Biochemist: The target is an ABC transporter from Alcanivorax hongdengensis, possibly just one domain of it.

Target sequence: MDEAERCHRLAILQRGRLMTEGSPEQLKHELPAVPLLVQTPTPRKAQQVIRDLDGVFSSVQIGASLRVLVTEADRQQTIDQALRRAGINASVAPTDANLEDVFVAATHHQQAREGQPS

Starting antibody Fv, with heavy (HC) and light (LC) chains each numbered sequentially: VH: QVQLVESGGVVVQPGGSLRLSCAASGFAFFLPPLHWVRQAPGKGLEWVSLIVDIPNIIHYSDSVKGRFTISRDNSKNSLYLQMNSLRTEDTALYYCAKVTHDRGGDYYFDAWGQGTLVTVSS VL: QSVLTQPPSASGTPGQRVTISCSGSSANIGSYGVNWYQHLPGTAPKLLIYSNNNRASGVPDRFSGSKSGTSASLAISGLQSEDEADYYCAAGLGNYRTVFGGGTKLTVL

Predicted starting complex, target first:
Amino acid sequence: MDEAERCHRLAILQRGRLMTEGSPEQLKHELPAVPLLVQTPTPRKAQQVIRDLDGVFSSVQIGASLRVLVTEADRQQTIDQALRRAGINASVAPTDANLEDVFVAATHHQQAREGQPS
Amino acid sequence: QVQLVESGGVVVQPGGSLRLSCAASGFAFFLPPLHWVRQAPGKGLEWVSLIVDIPNIIHYSDSVKGRFTISRDNSKNSLYLQMNSLRTEDTALYYCAKVTHDRGGDYYFDAWGQGTLVTVSS
Amino acid sequence: QSVLTQPPSASGTPGQRVTISCSGSSANIGSYGVNWYQHLPGTAPKLLIYSNNNRASGVPDRFSGSKSGTSASLAISGLQSEDEADYYCAAGLGNYRTVFGGGTKLTVL
Repeated sequence: MDEAERCHRLAILQRGRLMTEGSPEQLKHELPAVPLLVQTPTPRKAQQVIRDLDGVFSSVQIGASLRVLVTEADRQQTIDQALRRAGINASVAPTDANLEDVFVAATHHQQAREGQPS
Repeated sequence: QVQLVESGGVVVQPGGSLRLSCAASGFAFFLPPLHWVRQAPGKGLEWVSLIVDIPNIIHYSDSVKGRFTISRDNSKNSLYLQMNSLRTEDTALYYCAKVTHDRGGDYYFDAWGQGTLVTVSS
Repeated sequence: QSVLTQPPSASGTPGQRVTISCSGSSANIGSYGVNWYQHLPGTAPKLLIYSNNNRASGVPDRFSGSKSGTSASLAISGLQSEDEADYYCAAGLGNYRTVFGGGTKLTVL
């Protein structure tokens, strides 16, 4: 079983485990992150600027948007300022958490543990 | 049904060490932030420490920093507080508490344990 | 200033309205929602109010919360004998850190 196949199996098992541990609404409220939506014509450049900012935990590109998980709501200002400083045309706004945010967070956590903890 | 049950509180001498446990059930243990909060006799609630697994965040109050270590074991759904170099002012009822978020990202404790009593005296 | 200020005590007679104040700073109440906990000694603390003015599940509607600037208030209308307890305000301080008020002992006369 190669590494990609093992990671896929672990993600499926983690999603199944999570669904037995709480309702979708409970899981979304237990997520220790604030989701932000970044809309920009240059999402790859924006992601590179955002990924190393303090309090940014995850970013996922969806078309011309980034779905960014941050530790606190005040990171919206930090992200907005960093993008402006880099000359990137973007809007940054809060959005509601969804169940995919929970699964993304759980999958990244599982991969970090399997790949040698820091 | 969310449940948090603390254990391990005993009488211990100053300078001693003690590990507290908090057994959790009824939620995805690794997902929410988890805290220790204490109450000394005749005093108010005092925040002690927190741990967040995703992302990895640990903080301590200044009163315990360098002496206490928060940790967890996801395989046992258990939160721990290792307390070293104990002082008489660490005498308190120790609670574990679970965080939840509203839609705006504000956070608060929605579940608490009953507490475990630590007494530091000679 | 991370410590929230509450009056150490409050009192009222059954049926009265009582308010408990909570004063903080821009770093806590000014930036984060205010929560209120009821605590009967010998029991676990109980969430009453979250995010300034939302009642937790099962909390009677005679409990209400409000926030203005760096101050917050818990109001109890139609005071009842079972409301005798300690009441704590709390707010965030960033990175999930929390600060508490010193607590208010409510006596029902």

Structural biologist: All structures here are computed, and every effect on binding is inferred from those models rather than measured.

Biochemist: What happens with HC F27T and D53Y?

Structural biologist: HC Phe27 grazes target Glu21, Gln26 and Glu30, while HC Asp53 hydrogen-bonds to target His109. The pair is predicted to be severely damaging, with no reliable binding pose. Either edit could be responsible.

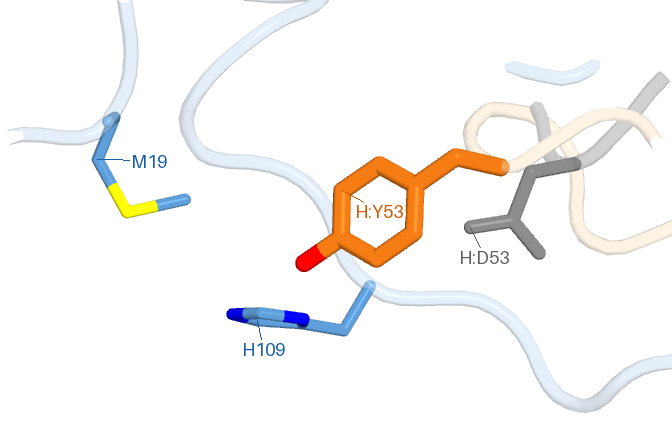
HC D53Y near target Met19 and His109, with the old side chain gray, the new one orange and target residues blue. In every panel, a dashed line is a polar contact in that particular model; the description keeps to bonds found in a majority of the models.

Biochemist: And HC P55M with D106E?

Structural biologist: HC Pro55 rests against target Phe57 and Thr71; HC Asp106 has no steady contact. Predicted affinity rises, making this the running best. Met55 keeps both partners and adds target Pro32 and Ala33, while Glu106 stays uninvolved. The long, flexible methionine probably covers this largely nonpolar patch better, though its effect isn't isolated.

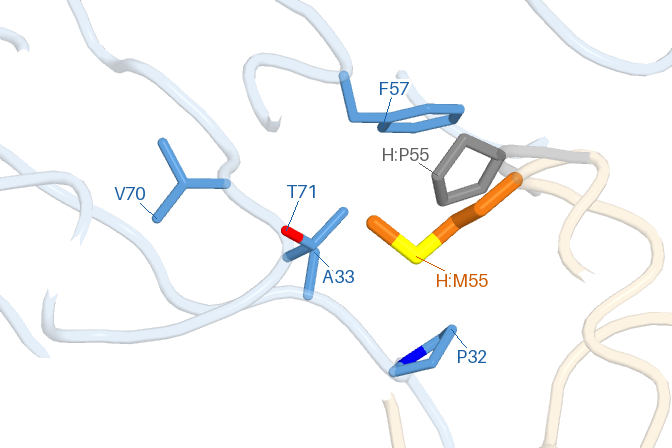
HC P55M among target Pro32, Ala33, Phe57, Val70 and Thr71.

Biochemist: How about HC L31P with LC Y96W?

Structural biologist: HC Leu31 nestles against target Leu27, Glu30 and Leu31. LC Tyr96 lies on target Pro32 and hydrogen-bonds to the backbone of Pro32 and Thr71. This candidate is predicted to bind far worse, and its placement is uncertain. Proline may distort the loop, or tryptophan may be too bulky.

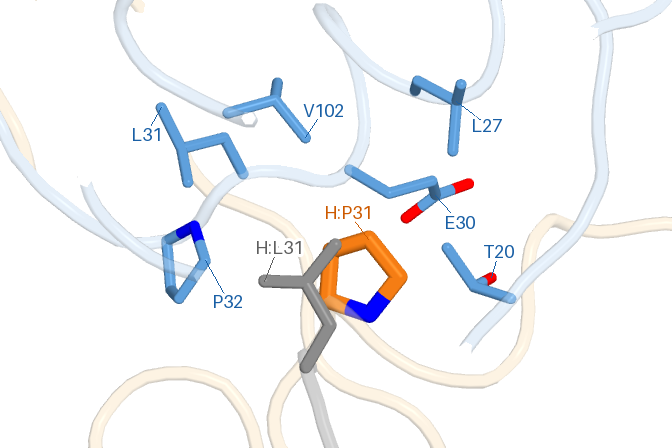
HC L31P near target Leu27, Glu30, Leu31 and Pro32.

Biochemist: What do HC F30T and M55V do?

Structural biologist: HC Phe30 contacts target Leu18, Ala106 and His109, and HC Met55 covers the patch around target Phe57. A weaker binder is expected. The pose shifts: Thr30 hydrogen-bonds to target Thr20 and the Met19 backbone, and Val55 reaches only Phe57. The new polar bonds apparently don't repay the lost hydrophobic coverage.

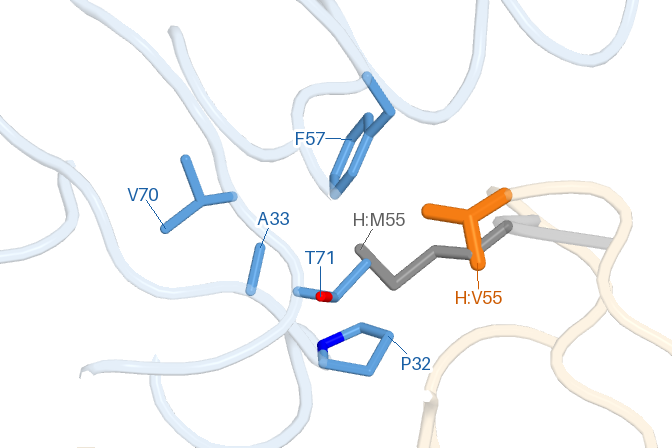
HC M55V beside target Pro32, Ala33, Phe57 and Thr71.

Biochemist: What about HC P33N and LC Y96D?

Structural biologist: HC Pro33 and LC Tyr96 both lean on target Pro32. Predicted affinity falls steeply, and no convincing complex emerges. Polar side chains, one of them charged, are probably poor partners for that nonpolar ring.

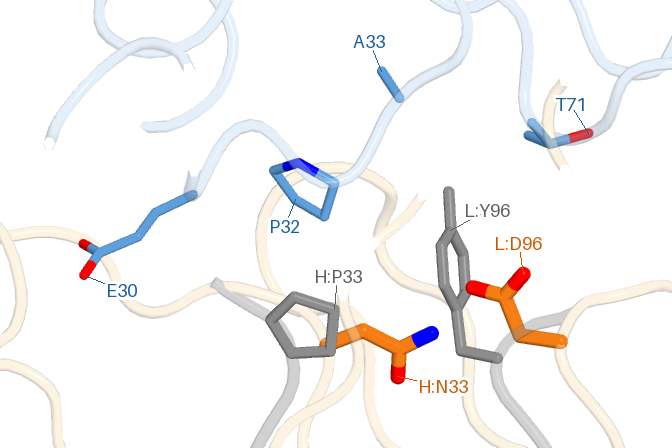
LC Y96D and HC P33N around target Glu30, Pro32, Ala33 and Thr71.

Biochemist: Suppose we take HC L31I and LC Y96L.

Structural biologist: HC Leu31 meets target Leu27, Glu30 and Leu31, while LC Tyr96 engages target Pro32 and Thr71. These edits are predicted to be very damaging, leaving the pose unresolved. Both replacements are hydrophobic, so shape seems to matter at one or both positions.

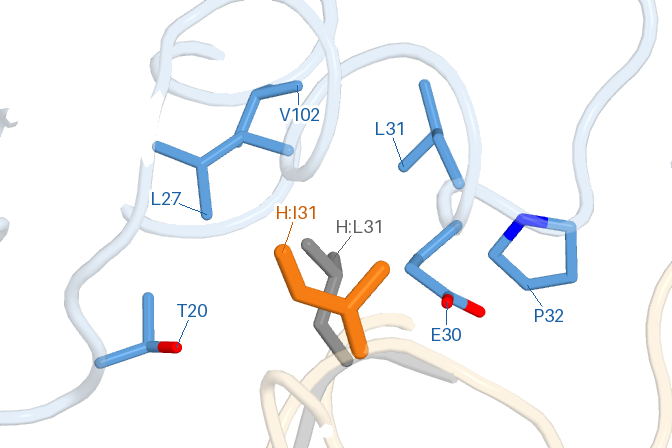
HC L31I near target Leu27, Glu30, Leu31 and Pro32.

Biochemist: And LC Y32F with Y96F?

Structural biologist: LC Tyr32 hydrogen-bonds to target Glu72, and LC Tyr96 to the backbone of target Pro32 and Thr71. The pair is predicted to be tolerated, with no real gain, so the running best stands. Those bonds disappear and Phe32 only brushes Glu72, but Phe96 still lies on Pro32. The ring at LC 96 appears more important than its hydroxyl.

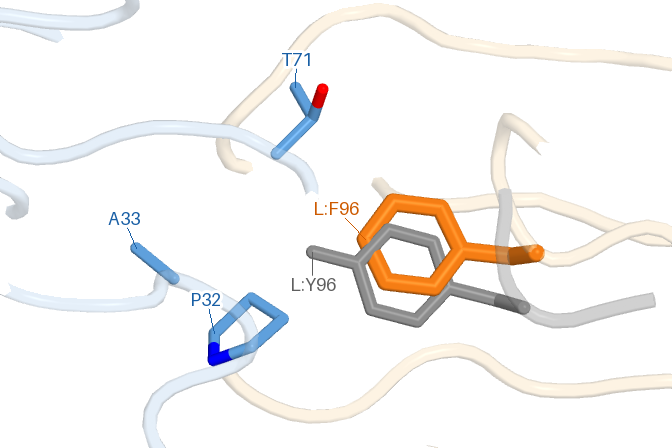
LC Y96F beside target Pro32, Ala33 and Thr71.

Biochemist: How do HC T100L and R103S fare?

Structural biologist: HC Thr100 hydrogen-bonds to the backbone of target His29, and HC Arg103 forms a salt bridge with target Asp96. The candidate is predicted to bind better and becomes the running best. Leu100 settles against target His29 and Glu30, while Ser103 hardly reaches target Thr95 and Asp96. Packing against that helix may outweigh the lost polar contacts; the salt bridge looks dispensable.

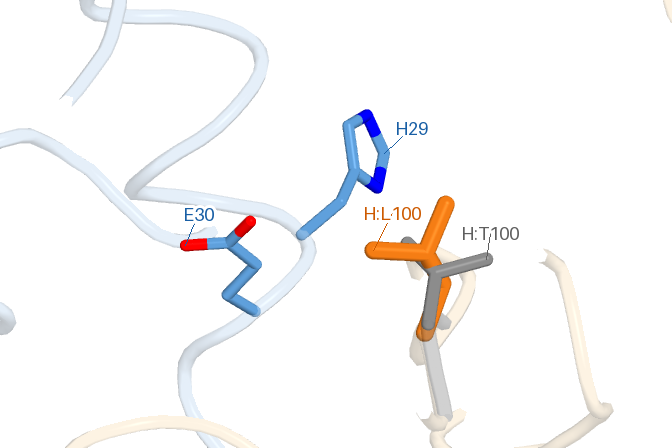
HC T100L next to target His29 and Glu30.

Biochemist: What comes of HC I54Y with LC G94L?

Structural biologist: HC Ile54 touches target Pro32 and His109; LC Gly94 skims target Glu72. Predicted affinity falls. Tyr54 meets target Phe57, Ala105, His108 and His109, and Leu94 meets target Asp54, Glu72 and Arg75. However, the pose shifts, and the first HC loop loses contacts with target Leu18, Glu21 and Gln26. The added bulk may push the antibody out of register.

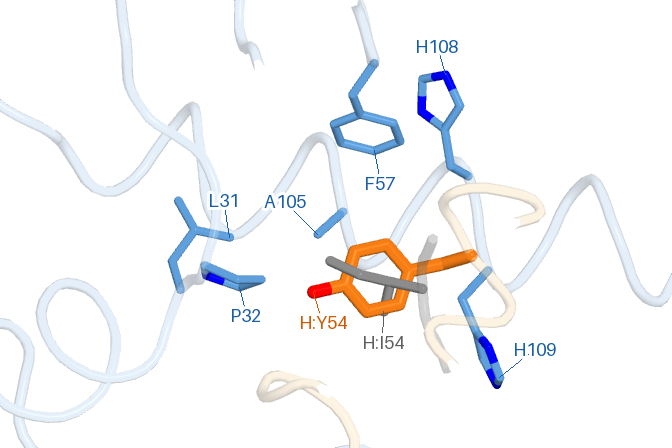
HC I54Y near target Pro32, Phe57, Ala105, His108 and His109.

Biochemist: And HC P33V with F109M?

Structural biologist: HC Pro33 sits against target Pro32, and HC Phe109 makes no lasting target contact. This is predicted to be advantageous, and both edits join the running best. Val33 only grazes Pro32, Met109 stays off the target, and LC Tyr96 gains packing against target Thr71. The contacts don't clearly explain the improvement.

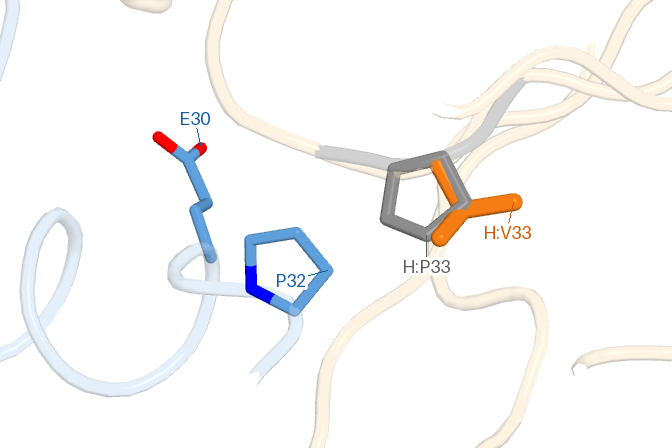
HC P33V near target Glu30 and Pro32.

Biochemist: What about HC F27L and G104E?

Structural biologist: HC Phe27 lightly touches target Glu21, Gln26 and Glu30, as HC Gly104 does target Ala73. A much weaker binder is expected. The new residues stay equally peripheral, but HC Ala28 loses target Glu21 and HC Phe30 trades target Leu18 for Met19. The original residues may help shape their loops.

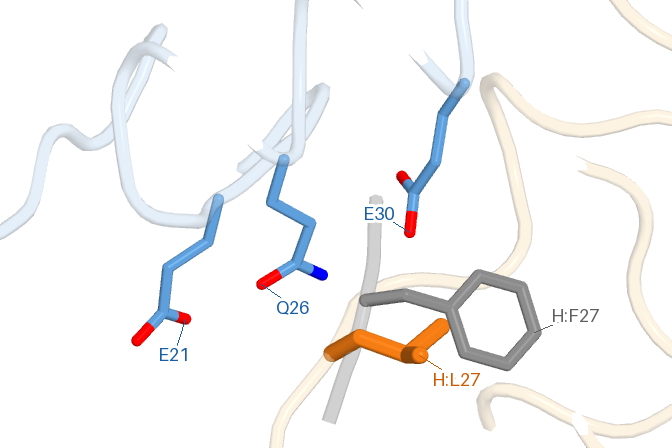
HC F27L near target Glu21, Gln26 and Glu30.

Biochemist: How does HC A28H with L100E turn out?

Structural biologist: HC Ala28 abuts target Glu21, and HC Leu100 lies along target His29 and Glu30. Predicted affinity drops sharply, with no trustworthy pose. Histidine may crowd its site, and the new glutamate could repel Glu30.

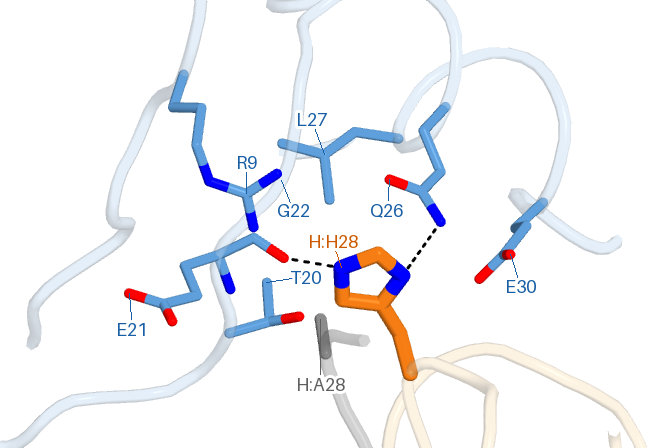
HC A28H among target Thr20, Glu21, Gly22, Gln26 and Glu30.

Biochemist: And HC E106R with LC G33A?

Structural biologist: Neither HC Glu106 nor LC Gly33 consistently touches the target. Predicted binding is about unchanged, so neither edit is kept. The replacements also stay clear of the target, which probably explains the tolerance, although a salt bridge between HC Asp53 and target Arg113 is lost.

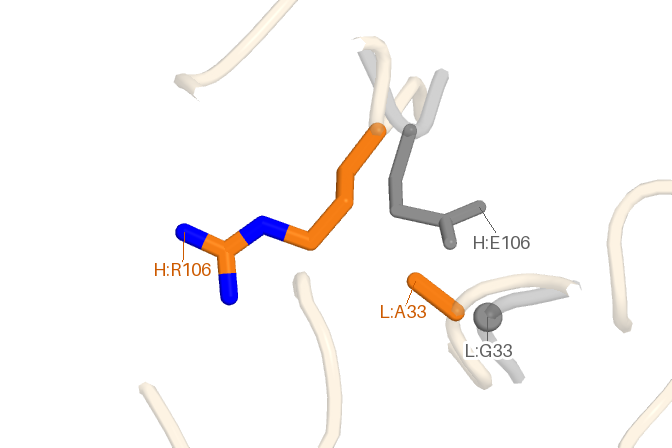
HC E106R and LC G33A, with no target residue close enough to draw.

Biochemist: What if HC V33P and L100T restore those starting residues?

Structural biologist: HC Val33 just reaches target Pro32, while HC Leu100 contacts target His29 and Glu30. The reversal is predicted to bind much worse, even though Pro33 regains its packing and Thr100 its bond to the His29 backbone. This suggests that Val33, Leu100 or both contribute substantially.

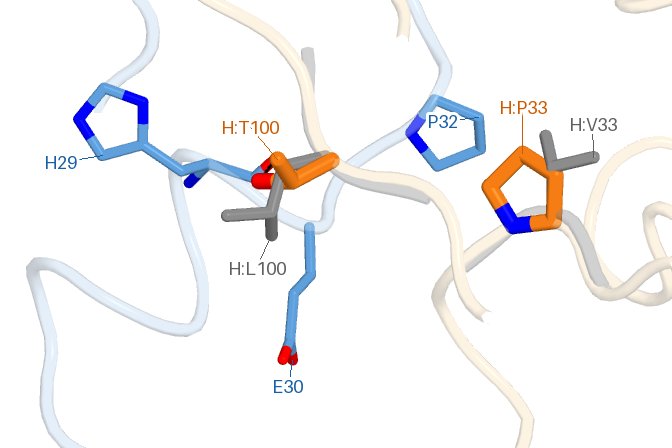
HC L100T and V33P beside target His29, Glu30 and Pro32.

Biochemist: What do HC K98G and LC Y96G do?

Structural biologist: HC Lys98 pairs with the charge of target Glu30. LC Tyr96 touches target Pro32 and Thr71 and bonds to the Pro32 backbone. The edits are predicted to be highly damaging, and the models settle on no credible pose. Glycine supplies neither charge nor ring, and either loss could be decisive.

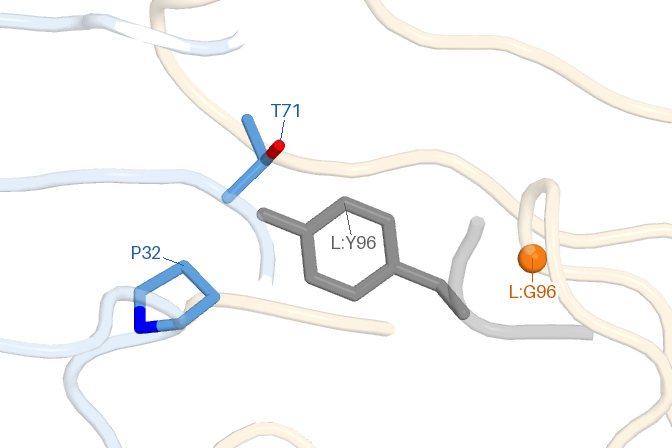
LC Y96G laid onto the earlier design's pose, near target Pro32 and Thr71.

Biochemist: And HC F27W with H101V?

Structural biologist: HC Phe27 skirts target Glu21, Gln26 and Glu30. HC His101 contacts target Pro32 and hydrogen-bonds through its backbone to target His29. This is expected to be a far weaker binder. Trp27 remains peripheral, and Val101 keeps Pro32 but loses the His29 bonds. The first HC loop also loses target Leu18, Glu21 and Gln26, so both loops may be unsettled.

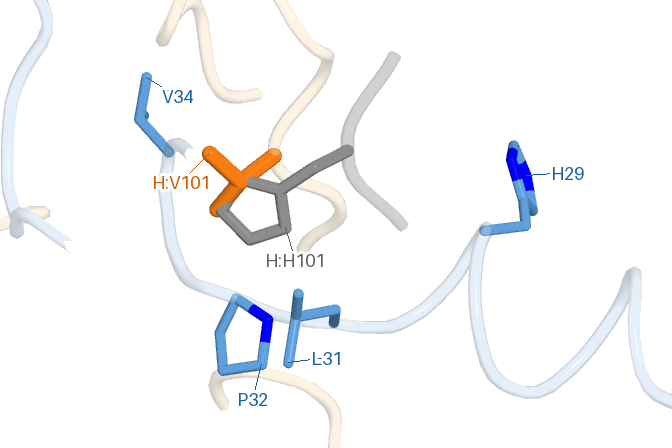
HC H101V near target His29, Leu31, Pro32 and Val34.

Biochemist: Which design is best overall?

Structural biologist: The one carrying HC P33V, P55M, T100L, R103S, D106E and F109M, with LC unchanged. It is predicted to bind far better than the start, with a confidently modelled interface.

Final sequence: VH: QVQLVESGGVVVQPGGSLRLSCAASGFAFFLPVLHWVRQAPGKGLEWVSLIVDIMNIIHYSDSVKGRFTISRDNSKNSLYLQMNSLRTEDTALYYCAKVLHDSGGEYYMDAWGQGTLVTVSS VL: QSVLTQPPSASGTPGQRVTISCSGSSANIGSYGVNWYQHLPGTAPKLLIYSNNNRASGVPDRFSGSKSGTSASLAISGLQSEDEADYYCAAGLGNYRTVFGGGTKLTVL

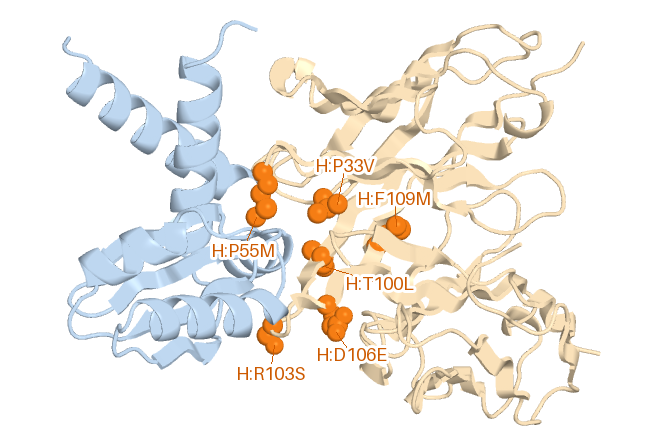
The final complex, with the target pale blue, the binder pale orange and side chains differing from the start as orange spheres.

Biochemist: So what does this target want from a binder?

Structural biologist: The predictions favor close, mostly nonpolar packing around target His29 through Ala33, though paired edits leave individual contributions uncertain. Target Pro32 is the hub, met by HC Val52, Ile54 and His101 and by tyrosine or phenylalanine at LC 96. Methionine suits HC 55, over target Ala33, Phe57 and Thr71, and leucine suits HC 100, against target His29 and Glu30, alongside valine at HC 33. In the first HC loop, the models prefer Phe27, a small Ala28, and hydrophobic Phe30 and Leu31 facing target Leu18 and Leu27.

The favored polar anchors are HC Lys98 to target Glu30, HC Asp53 to target His109, and the HC His101 backbone to target His29. The predictions argue against acid near target Glu30, polar residues against target Pro32, extra bulk at HC 54 and LC 94 together, and new contacts that come at the cost of the first HC loop's grip.